# Variants of an antibody Fv against UPF0102 protein DRP83_02720

The target was UPF0102 protein DRP83_02720 from Planctomycetota.

Target sequence: MWPFGPSRRQSQTPAGKPSRVPPDGQLGPRGEKLACRYLRRAGMKILARNYRCPAGEADILALDRIGAEQVLVFVEVKTRSGRRYTEPESAVNAAKQRKLRGIANYYLAAHQARVLAVRFDVVAIVIPPGGKPDIRHIPGAFE

Starting Fv, with heavy chain (HC) and light chain (LC) each numbered sequentially: VH: QVQLVQSGAEVKKPGASVKVSCKAFGYTFTDHIIHWVRQAPGQGLEWVGWIYPGDGDTNYAQKFQGRVTMTRDTSISTAYMELSRLRSDDTAVYYCARSVGAGLALRIWGQGTMVTVSS VL: DIQMTQSPSSVSASVGDRVTIACRASESVYKNLNWYQQRPGKAPQLLIYAASTLASGVPSRFSGSGSGTDFTLTINSLQPEDFATYYCQQTLNGPQTFGGGTKLEIK

The predicted pose of the binder on its target:
Amino acid sequence: MWPFGPSRRQSQTPAGKPSRVPPDGQLGPRGEKLACRYLRRAGMKILARNYRCPAGEADILALDRIGAEQVLVFVEVKTRSGRRYTEPESAVNAAKQRKLRGIANYYLAAHQARVLAVRFDVVAIVIPPGGKPDIRHIPGAFE
Amino acid sequence: QVQLVQSGAEVKKPGASVKVSCKAFGYTFTDHIIHWVRQAPGQGLEWVGWIYPGDGDTNYAQKFQGRVTMTRDTSISTAYMELSRLRSDDTAVYYCARSVGAGLALRIWGQGTMVTVSS
Amino acid sequence: DIQMTQSPSSVSASVGDRVTIACRASESVYKNLNWYQQRPGKAPQLLIYAASTLASGVPSRFSGSGSGTDFTLTINSLQPEDFATYYCQQTLNGPQTFGGGTKLEIK
Repeated sequence: MWPFGPSRRQSQTPAGKPSRVPPDGQLGPRGEKLACRYLRRAGMKILARNYRCPAGEADILALDRIGAEQVLVFVEVKTRSGRRYTEPESAVNAAKQRKLRGIANYYLAAHQARVLAVRFDVVAIVIPPGGKPDIRHIPGAFE
Repeated sequence: QVQLVQSGAEVKKPGASVKVSCKAFGYTFTDHIIHWVRQAPGQGLEWVGWIYPGDGDTNYAQKFQGRVTMTRDTSISTAYMELSRLRSDDTAVYYCARSVGAGLALRIWGQGTMVTVSS
Repeated sequence: DIQMTQSPSSVSASVGDRVTIACRASESVYKNLNWYQQRPGKAPQLLIYAASTLASGVPSRFSGSGSGTDFTLTINSLQPEDFATYYCQQTLNGPQTFGGGTKLEIK
């Protein structure tokens, strides 16, 4: 089970075959692995997974190197087993947004980073029963 | 300097196959997705698919599923697109392009390869 | 598949004019929308990515706006080198698709 780039795939589960959708408790870690792989394939560098600091926890920190400019990206990973639980896929509630901004401020101070632009992204992942993951990267989901 | 250099023009008959190459220079070949985009004479751009050279995974447009195969050789930093069972409406310029960053922007393009399919 | 509809298919304009080109997606692509310029006989060149971000080296007379399904490319004060064909592209995960193009011709 993997990826996203699709190659080939079967989107249905034959009768009598167990569902390939893992229990909900395992969707988060699979989602984060899939997101990291997707972001690396996009040319981004993964700086940290599950970054923890006094301001909170962010799922993925990455560096997006677009041309000569570098952007520090805080990624929220959202993973679901069915499409109907992901609308709208970009939604991050106000409390979480505030927390992620606090984490960004902490990171920049703690690492004495040059002035990097900061961006907040969502990676939404849907793992349908018996199907391949559908990965959607939403850059700049909020400010 | 980052660039993509493609193989030369091809003339093929209906039913044949063509394999276009795209050699990468100036960056780590395995770090970025390579896309293939074609353009029939006087027509718009049509996405064919992509390959990630790092692991060889691919994604093809539905229209080409079953006829296109994208591969790479990491030892010579070269991506390939093979299109089989050619028809006259496959006549087009075929581009490879490298995407970078979020939004998968196609920042670097090859020069294009004209593929002509005629009896 | 997400279809991209581009309008107009062609436009005639004079140097110094302001032109807008529209691109519409059949479903929301959020800000996953790029714009390209293609001059005759050349490969396309990236103008704008993420709906509104100018690519490096692109003149400030180009701008992009929109999110979701409706997007515009605006060219302020057209220059002779701007007469070309323009394409939008959605890159939300899945099959990526281009708009049909808009040919900008000198009047």

All structures and binding outcomes reported here were computed, and none was measured.

## HC V100F

The first mutant enlarged HC V100, a CDR-H3 residue that grazed target A42, R65 and I66. Following HC V100F, the Fv was predicted to bind more weakly, and the starting design remained the incumbent. No reliable binding mode emerged, so crowding by the phenyl ring was only a possible cause.

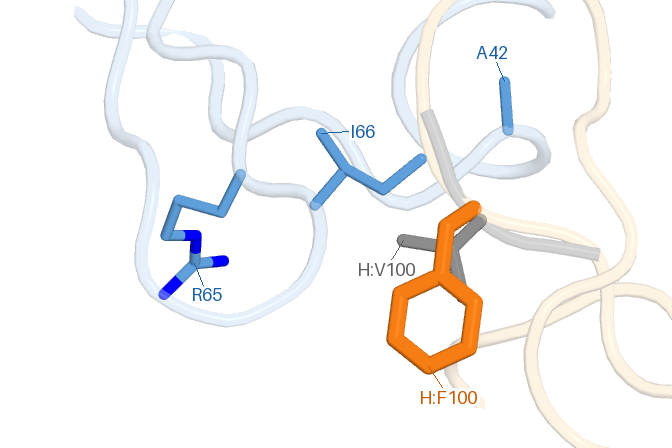
HC V100F near target A42, R65 and I66, with the old side chain in gray, the new one in orange and target residues in blue. In every panel, a dashed line is a polar contact in that particular model; the text counts only contacts that most of the models share.

## HC G103Y

HC G103, also in CDR-H3, made only marginal contact with target P139. Tyrosine was tried there, and modelled binding rose sharply, making this mutant the incumbent. The new ring lay against P139, while LC N93 stopped packing against target R136. Aromatic faces pair well with proline rings, which probably explained the gain.

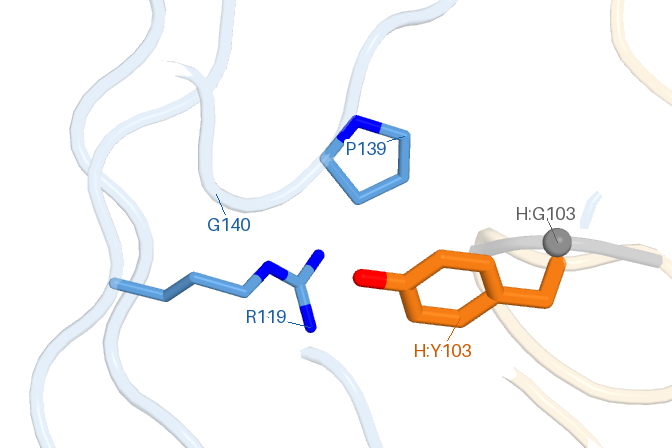
HC G103Y with target R119, P139 and G140.

## HC Y103L + LC N93V

This mutant replaced HC Y103, which rested on target P139, and LC N93 in CDR-L3, then only skimming target D134, I135 and R136. The model returned greatly impaired binding for the pair. It could not place the Fv with confidence; losing the aromatic ring was a plausible cause, but neither swap was tested alone.

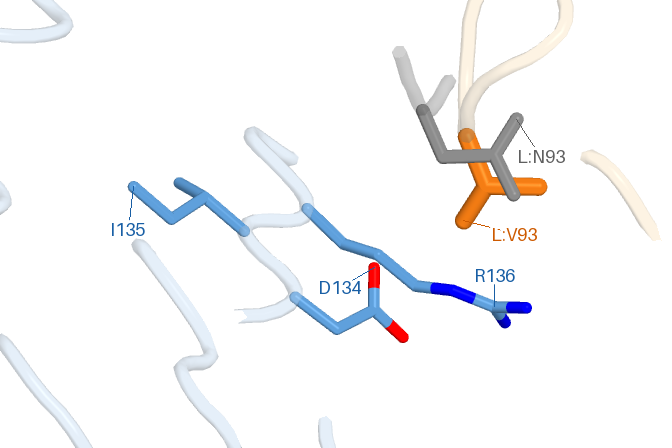
LC N93V, overlaid on the incumbent's pose, with target D134, I135 and R136.

## HC A102K

HC A102 in CDR-H3 hydrogen-bonded through its backbone to target D64 and lay against P139. When lysine was introduced here, predicted binding was severely weakened. The lysine formed a salt bridge with target D64 and touched P139, but also pressed against the like-charged R119. HC G101 lost its backbone bond to target A42, although HC D55 gained a salt bridge with target R37. Repulsion and the disturbed backbone apparently outweighed the new ion pairs.

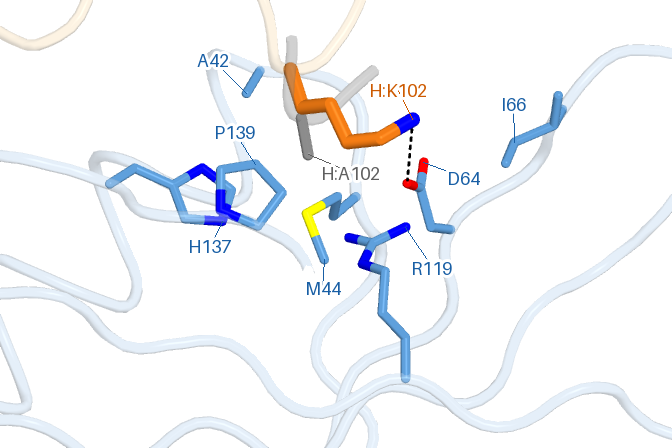
HC A102K among target A42, M44, D64, I66, R119, H137 and P139.

## LC Y30S

LC Y30 in CDR-L1 hydrogen-bonded to target E89 and covered S90 and I138. For the swap to serine, the computed call was weaker binding than the incumbent's. Serine kept only a glancing contact with target I138, suggesting that a hydroxyl could not substitute for tyrosine's reach and surface.

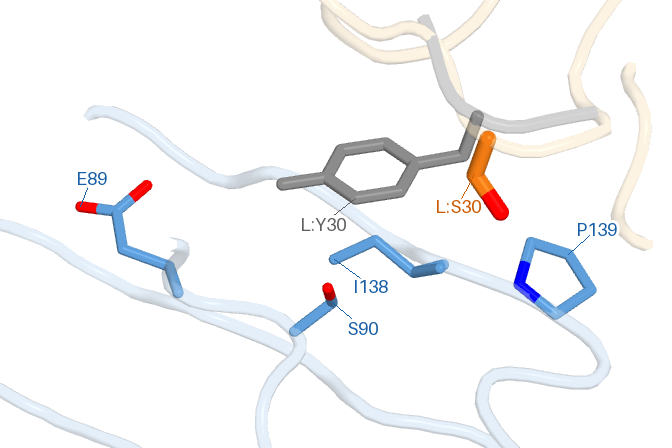
LC Y30S with target E89, S90, I138 and P139.

## HC Y52I + LC Y30K

Two tyrosines were exchanged: HC Y52 in CDR-H2, which leaned on target R41, and LC Y30, which contacted target E89, S90 and I138. Following these swaps, the Fv was expected to bind far more weakly. Its placement was uncertain. Removing rings from separate patches may have loosened both, but the individual costs were unresolved.

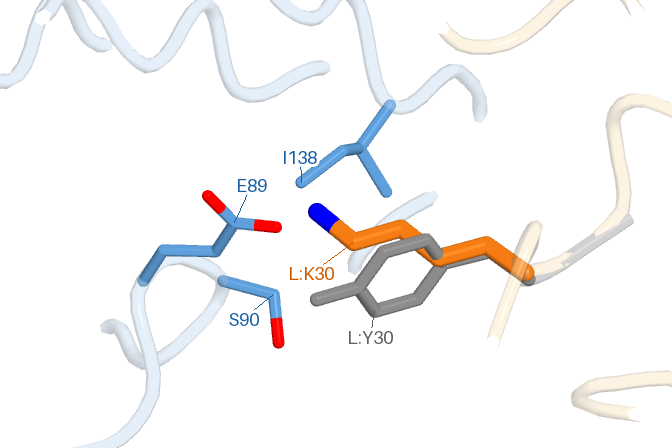
LC Y30K, superimposed on the incumbent's pose, with target E89, S90 and I138.

## LC N32W

LC N32 in CDR-L1 hydrogen-bonded to the backbone of target H137. Tryptophan was tried, and binding dropped steeply in the model. No dependable complex was obtained; the bulky indole probably could not reproduce a bond made by a compact amide close to the target's main chain.

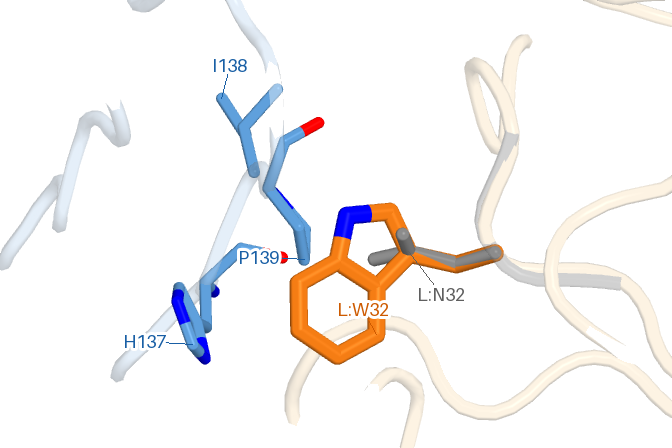
LC N32W, laid onto the incumbent's pose, with target H137, I138 and P139.

## HC Y103N + LC L92D

Polar residues replaced HC Y103, the partner of target P139, and LC L92 in CDR-L3, which lay along target R136. The model's output was heavily impaired binding. The geometry remained unresolved. Both swaps removed nonpolar surface, a likely cost that any attraction between aspartate and arginine seemingly failed to offset.

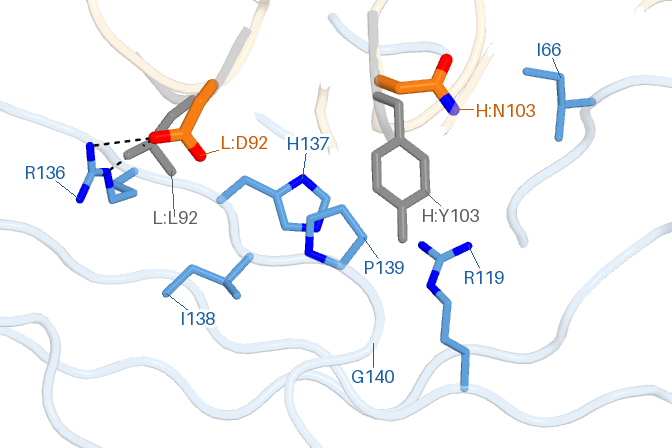
LC L92D + HC Y103N with target I66, R119 and R136 through G140.

## HC G101R + LC E27D

HC G101 in CDR-H3 shared a backbone-to-backbone hydrogen bond with target A42, and LC E27 in CDR-L1 formed a salt bridge with target R136. When both swaps entered the incumbent, predicted binding was greatly weakened.

The arginine kept the bond to target A42 and added one to the backbone of target R65, but packed against that residue with their positive charges close. The Fv shifted, HC A102 lost its bond to target D64, and LC D27 made no lasting contact. Repulsion and displacement of CDR-H3 were plausible causes.

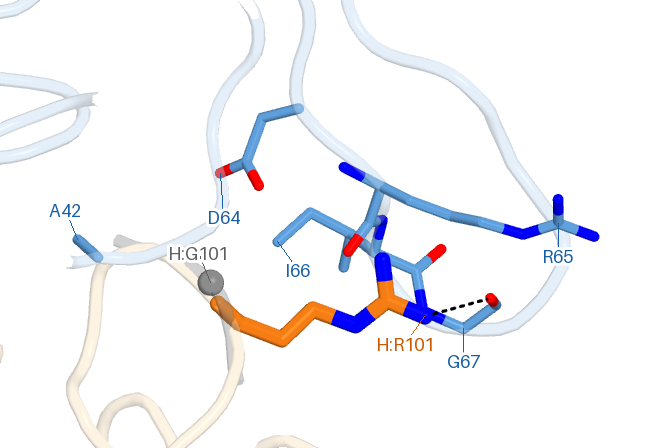
HC G101R with target A42, D64, R65, I66 and G67.

## HC G101Y

HC G101, the backbone partner of target A42, was next changed to tyrosine. The prediction for this swap was much weaker binding relative to the incumbent. No convincing arrangement was found. Since tyrosine is uncharged, bulk or the loss of glycine's backbone freedom offered an explanation covering both mutants at this position.

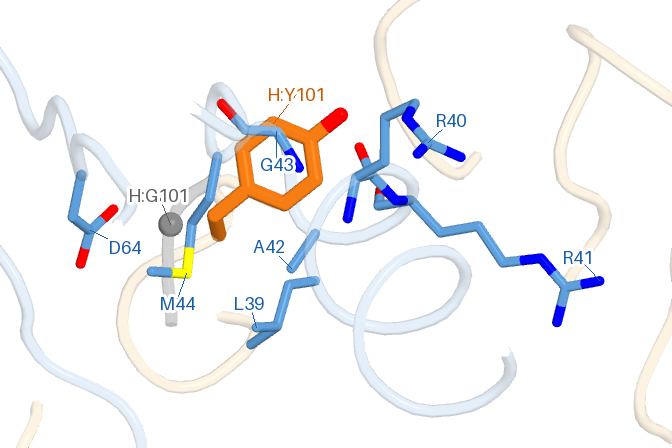
HC G101Y, overlaid on the incumbent's pose, with target L39 through M44 and D64.

## LC E27D

This mutant shortened only LC E27, the salt-bridge partner of target R136. Following the swap, the Fv was predicted to bind about as strongly as before, and glutamate was retained. Aspartate made no persistent target contact, so the bridge appeared dispensable. This also implicated HC G101R in the earlier paired loss.

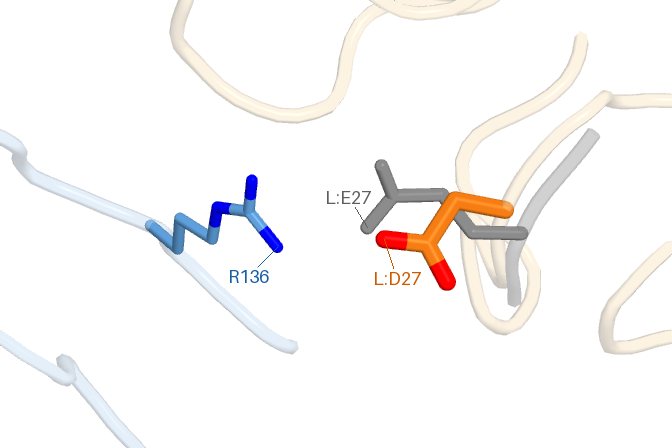
LC E27D with target R136.

## HC I33N + LC Q96F

HC I33 in CDR-H1 rested against target R41, whereas LC Q96 in CDR-L3 had no stable target contact. The two swaps were tried together, and modelled binding rose; both were carried forward.

HC N33 still packed against target R41 and now hydrogen-bonded to its backbone and side chain, while LC F96 brushed target Y38. HC W50 gained packing against target Y38, HC Y52 reached target R40, and HC N59 bonded to target R41, which lost its salt bridge with HC D55. A closer fit along this helix probably helped, though neither swap could be credited alone.

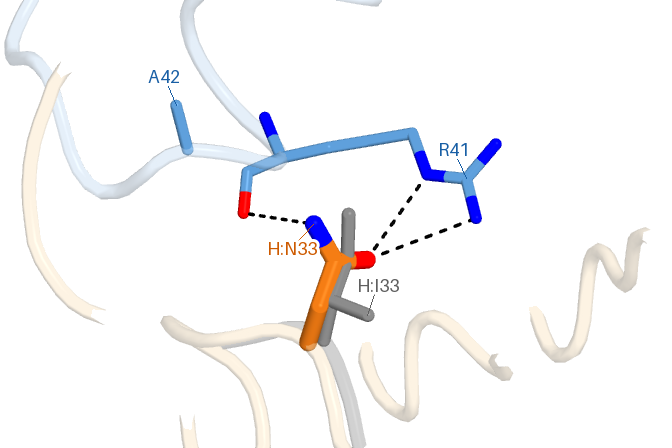
HC I33N with target R41 and A42.

## LC L92E + LC N93Q

In the new incumbent, LC L92 and LC N93 both lay against target R136, and the asparagine also bonded to target D134 and the I135 backbone. For this pair of swaps, the model reported severely impaired binding.

LC E92 added a salt bridge to target R136, while LC Q93 bonded to target R84 and D134 but no longer to I135. LC E27 paired with target R84, LC Y30 exchanged target E89 for E87, and HC Y52 left target R40. The contacts did not readily explain so large a loss, although the longer side chains may have disturbed the fit.

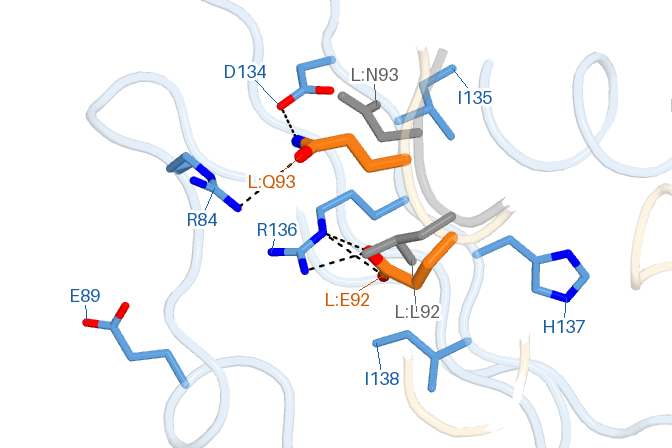
LC L92E + LC N93Q with target R84, E89 and D134 through I138.

## HC N33S

HC N33 engaged target R41 through packing and hydrogen bonds to both backbone and side chain. When serine was introduced, predicted binding improved, and this mutant became the incumbent. Serine kept only a bond to the target R41 backbone, and LC Y30 ceased packing against target E89. These losses did not account for the gain; perhaps a smaller polar residue sat more easily beside the helix.

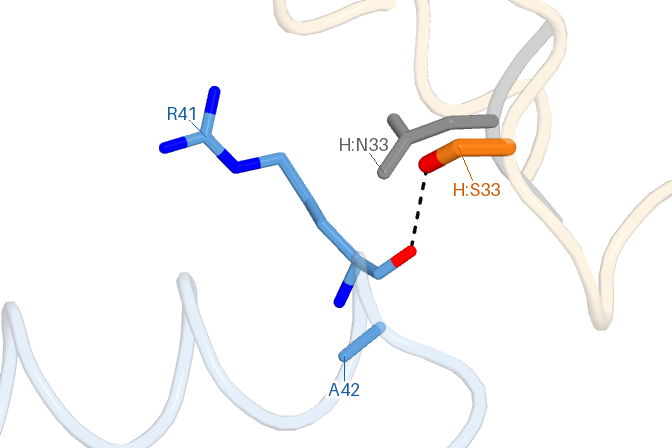
HC N33S with target R41 and A42.

## LC N93K

LC N93, still bonded to target D134 and the I135 backbone and resting on R136, was changed to lysine. The computed call was essentially unchanged binding, so asparagine stayed. Lysine formed a salt bridge with target D134, but gave up the backbone bond and lay against the positive R136. These effects may have cancelled.

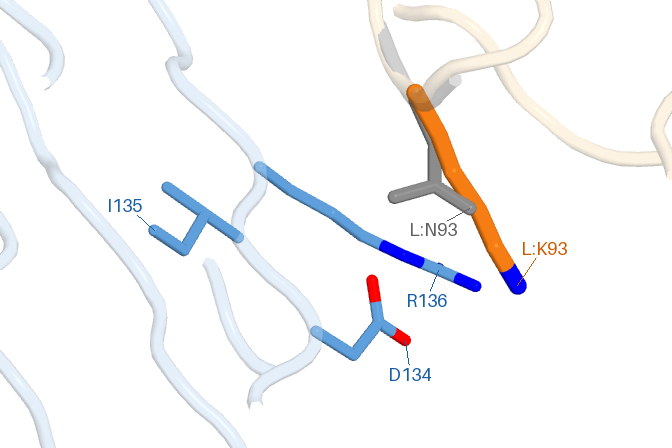
LC N93K with target D134, I135 and R136.

## HC I33S + HC G103Y + LC Q96F

The best design carried these three swaps. It was predicted to bind far better than the start, with a confidently modelled interface.

Final sequence: VH: QVQLVQSGAEVKKPGASVKVSCKAFGYTFTDHSIHWVRQAPGQGLEWVGWIYPGDGDTNYAQKFQGRVTMTRDTSISTAYMELSRLRSDDTAVYYCARSVGAYLALRIWGQGTMVTVSS VL: DIQMTQSPSSVSASVGDRVTIACRASESVYKNLNWYQQRPGKAPQLLIYAASTLASGVPSRFSGSGSGTDFTLTINSLQPEDFATYYCQQTLNGPFTFGGGTKLEIK

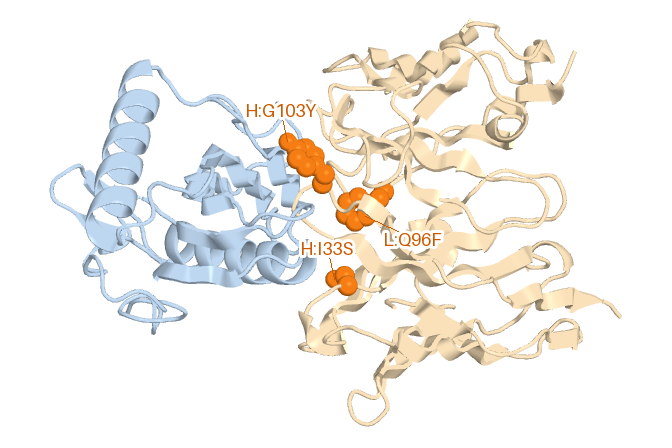
The whole final complex, with the target in pale blue, the Fv in pale orange and side chains differing from the start as orange spheres.

Along the target helix spanning R37 to A42, the predictions favored a small polar residue at HC 33, bonded to the target R41 backbone. Around it, the best design retained aromatic HC W50 and HC Y52, acidic HC D57 and polar HC N59, none tested individually. The contribution of LC F96 likewise remained unknown.

Along the target strand from D134 to P139, they favored an aromatic ring at HC 103 against the proline, tyrosine at LC 30 over target I138 and nearby S90, and a compact amide at LC 32 for the target H137 backbone. Leucine was the safest choice at LC 92, although it was replaced only in pairs. LC 27 tolerated aspartate, and LC 93 tolerated lysine.

In CDR-H3, the predictions favored keeping HC G101 and HC A102 small, preserving their backbone bonds to target A42 and D64. They disfavored added bulk at HC 100 to 102 and positive charge beside target R65 or R119, and a new salt bridge was not in itself enough to improve predicted binding.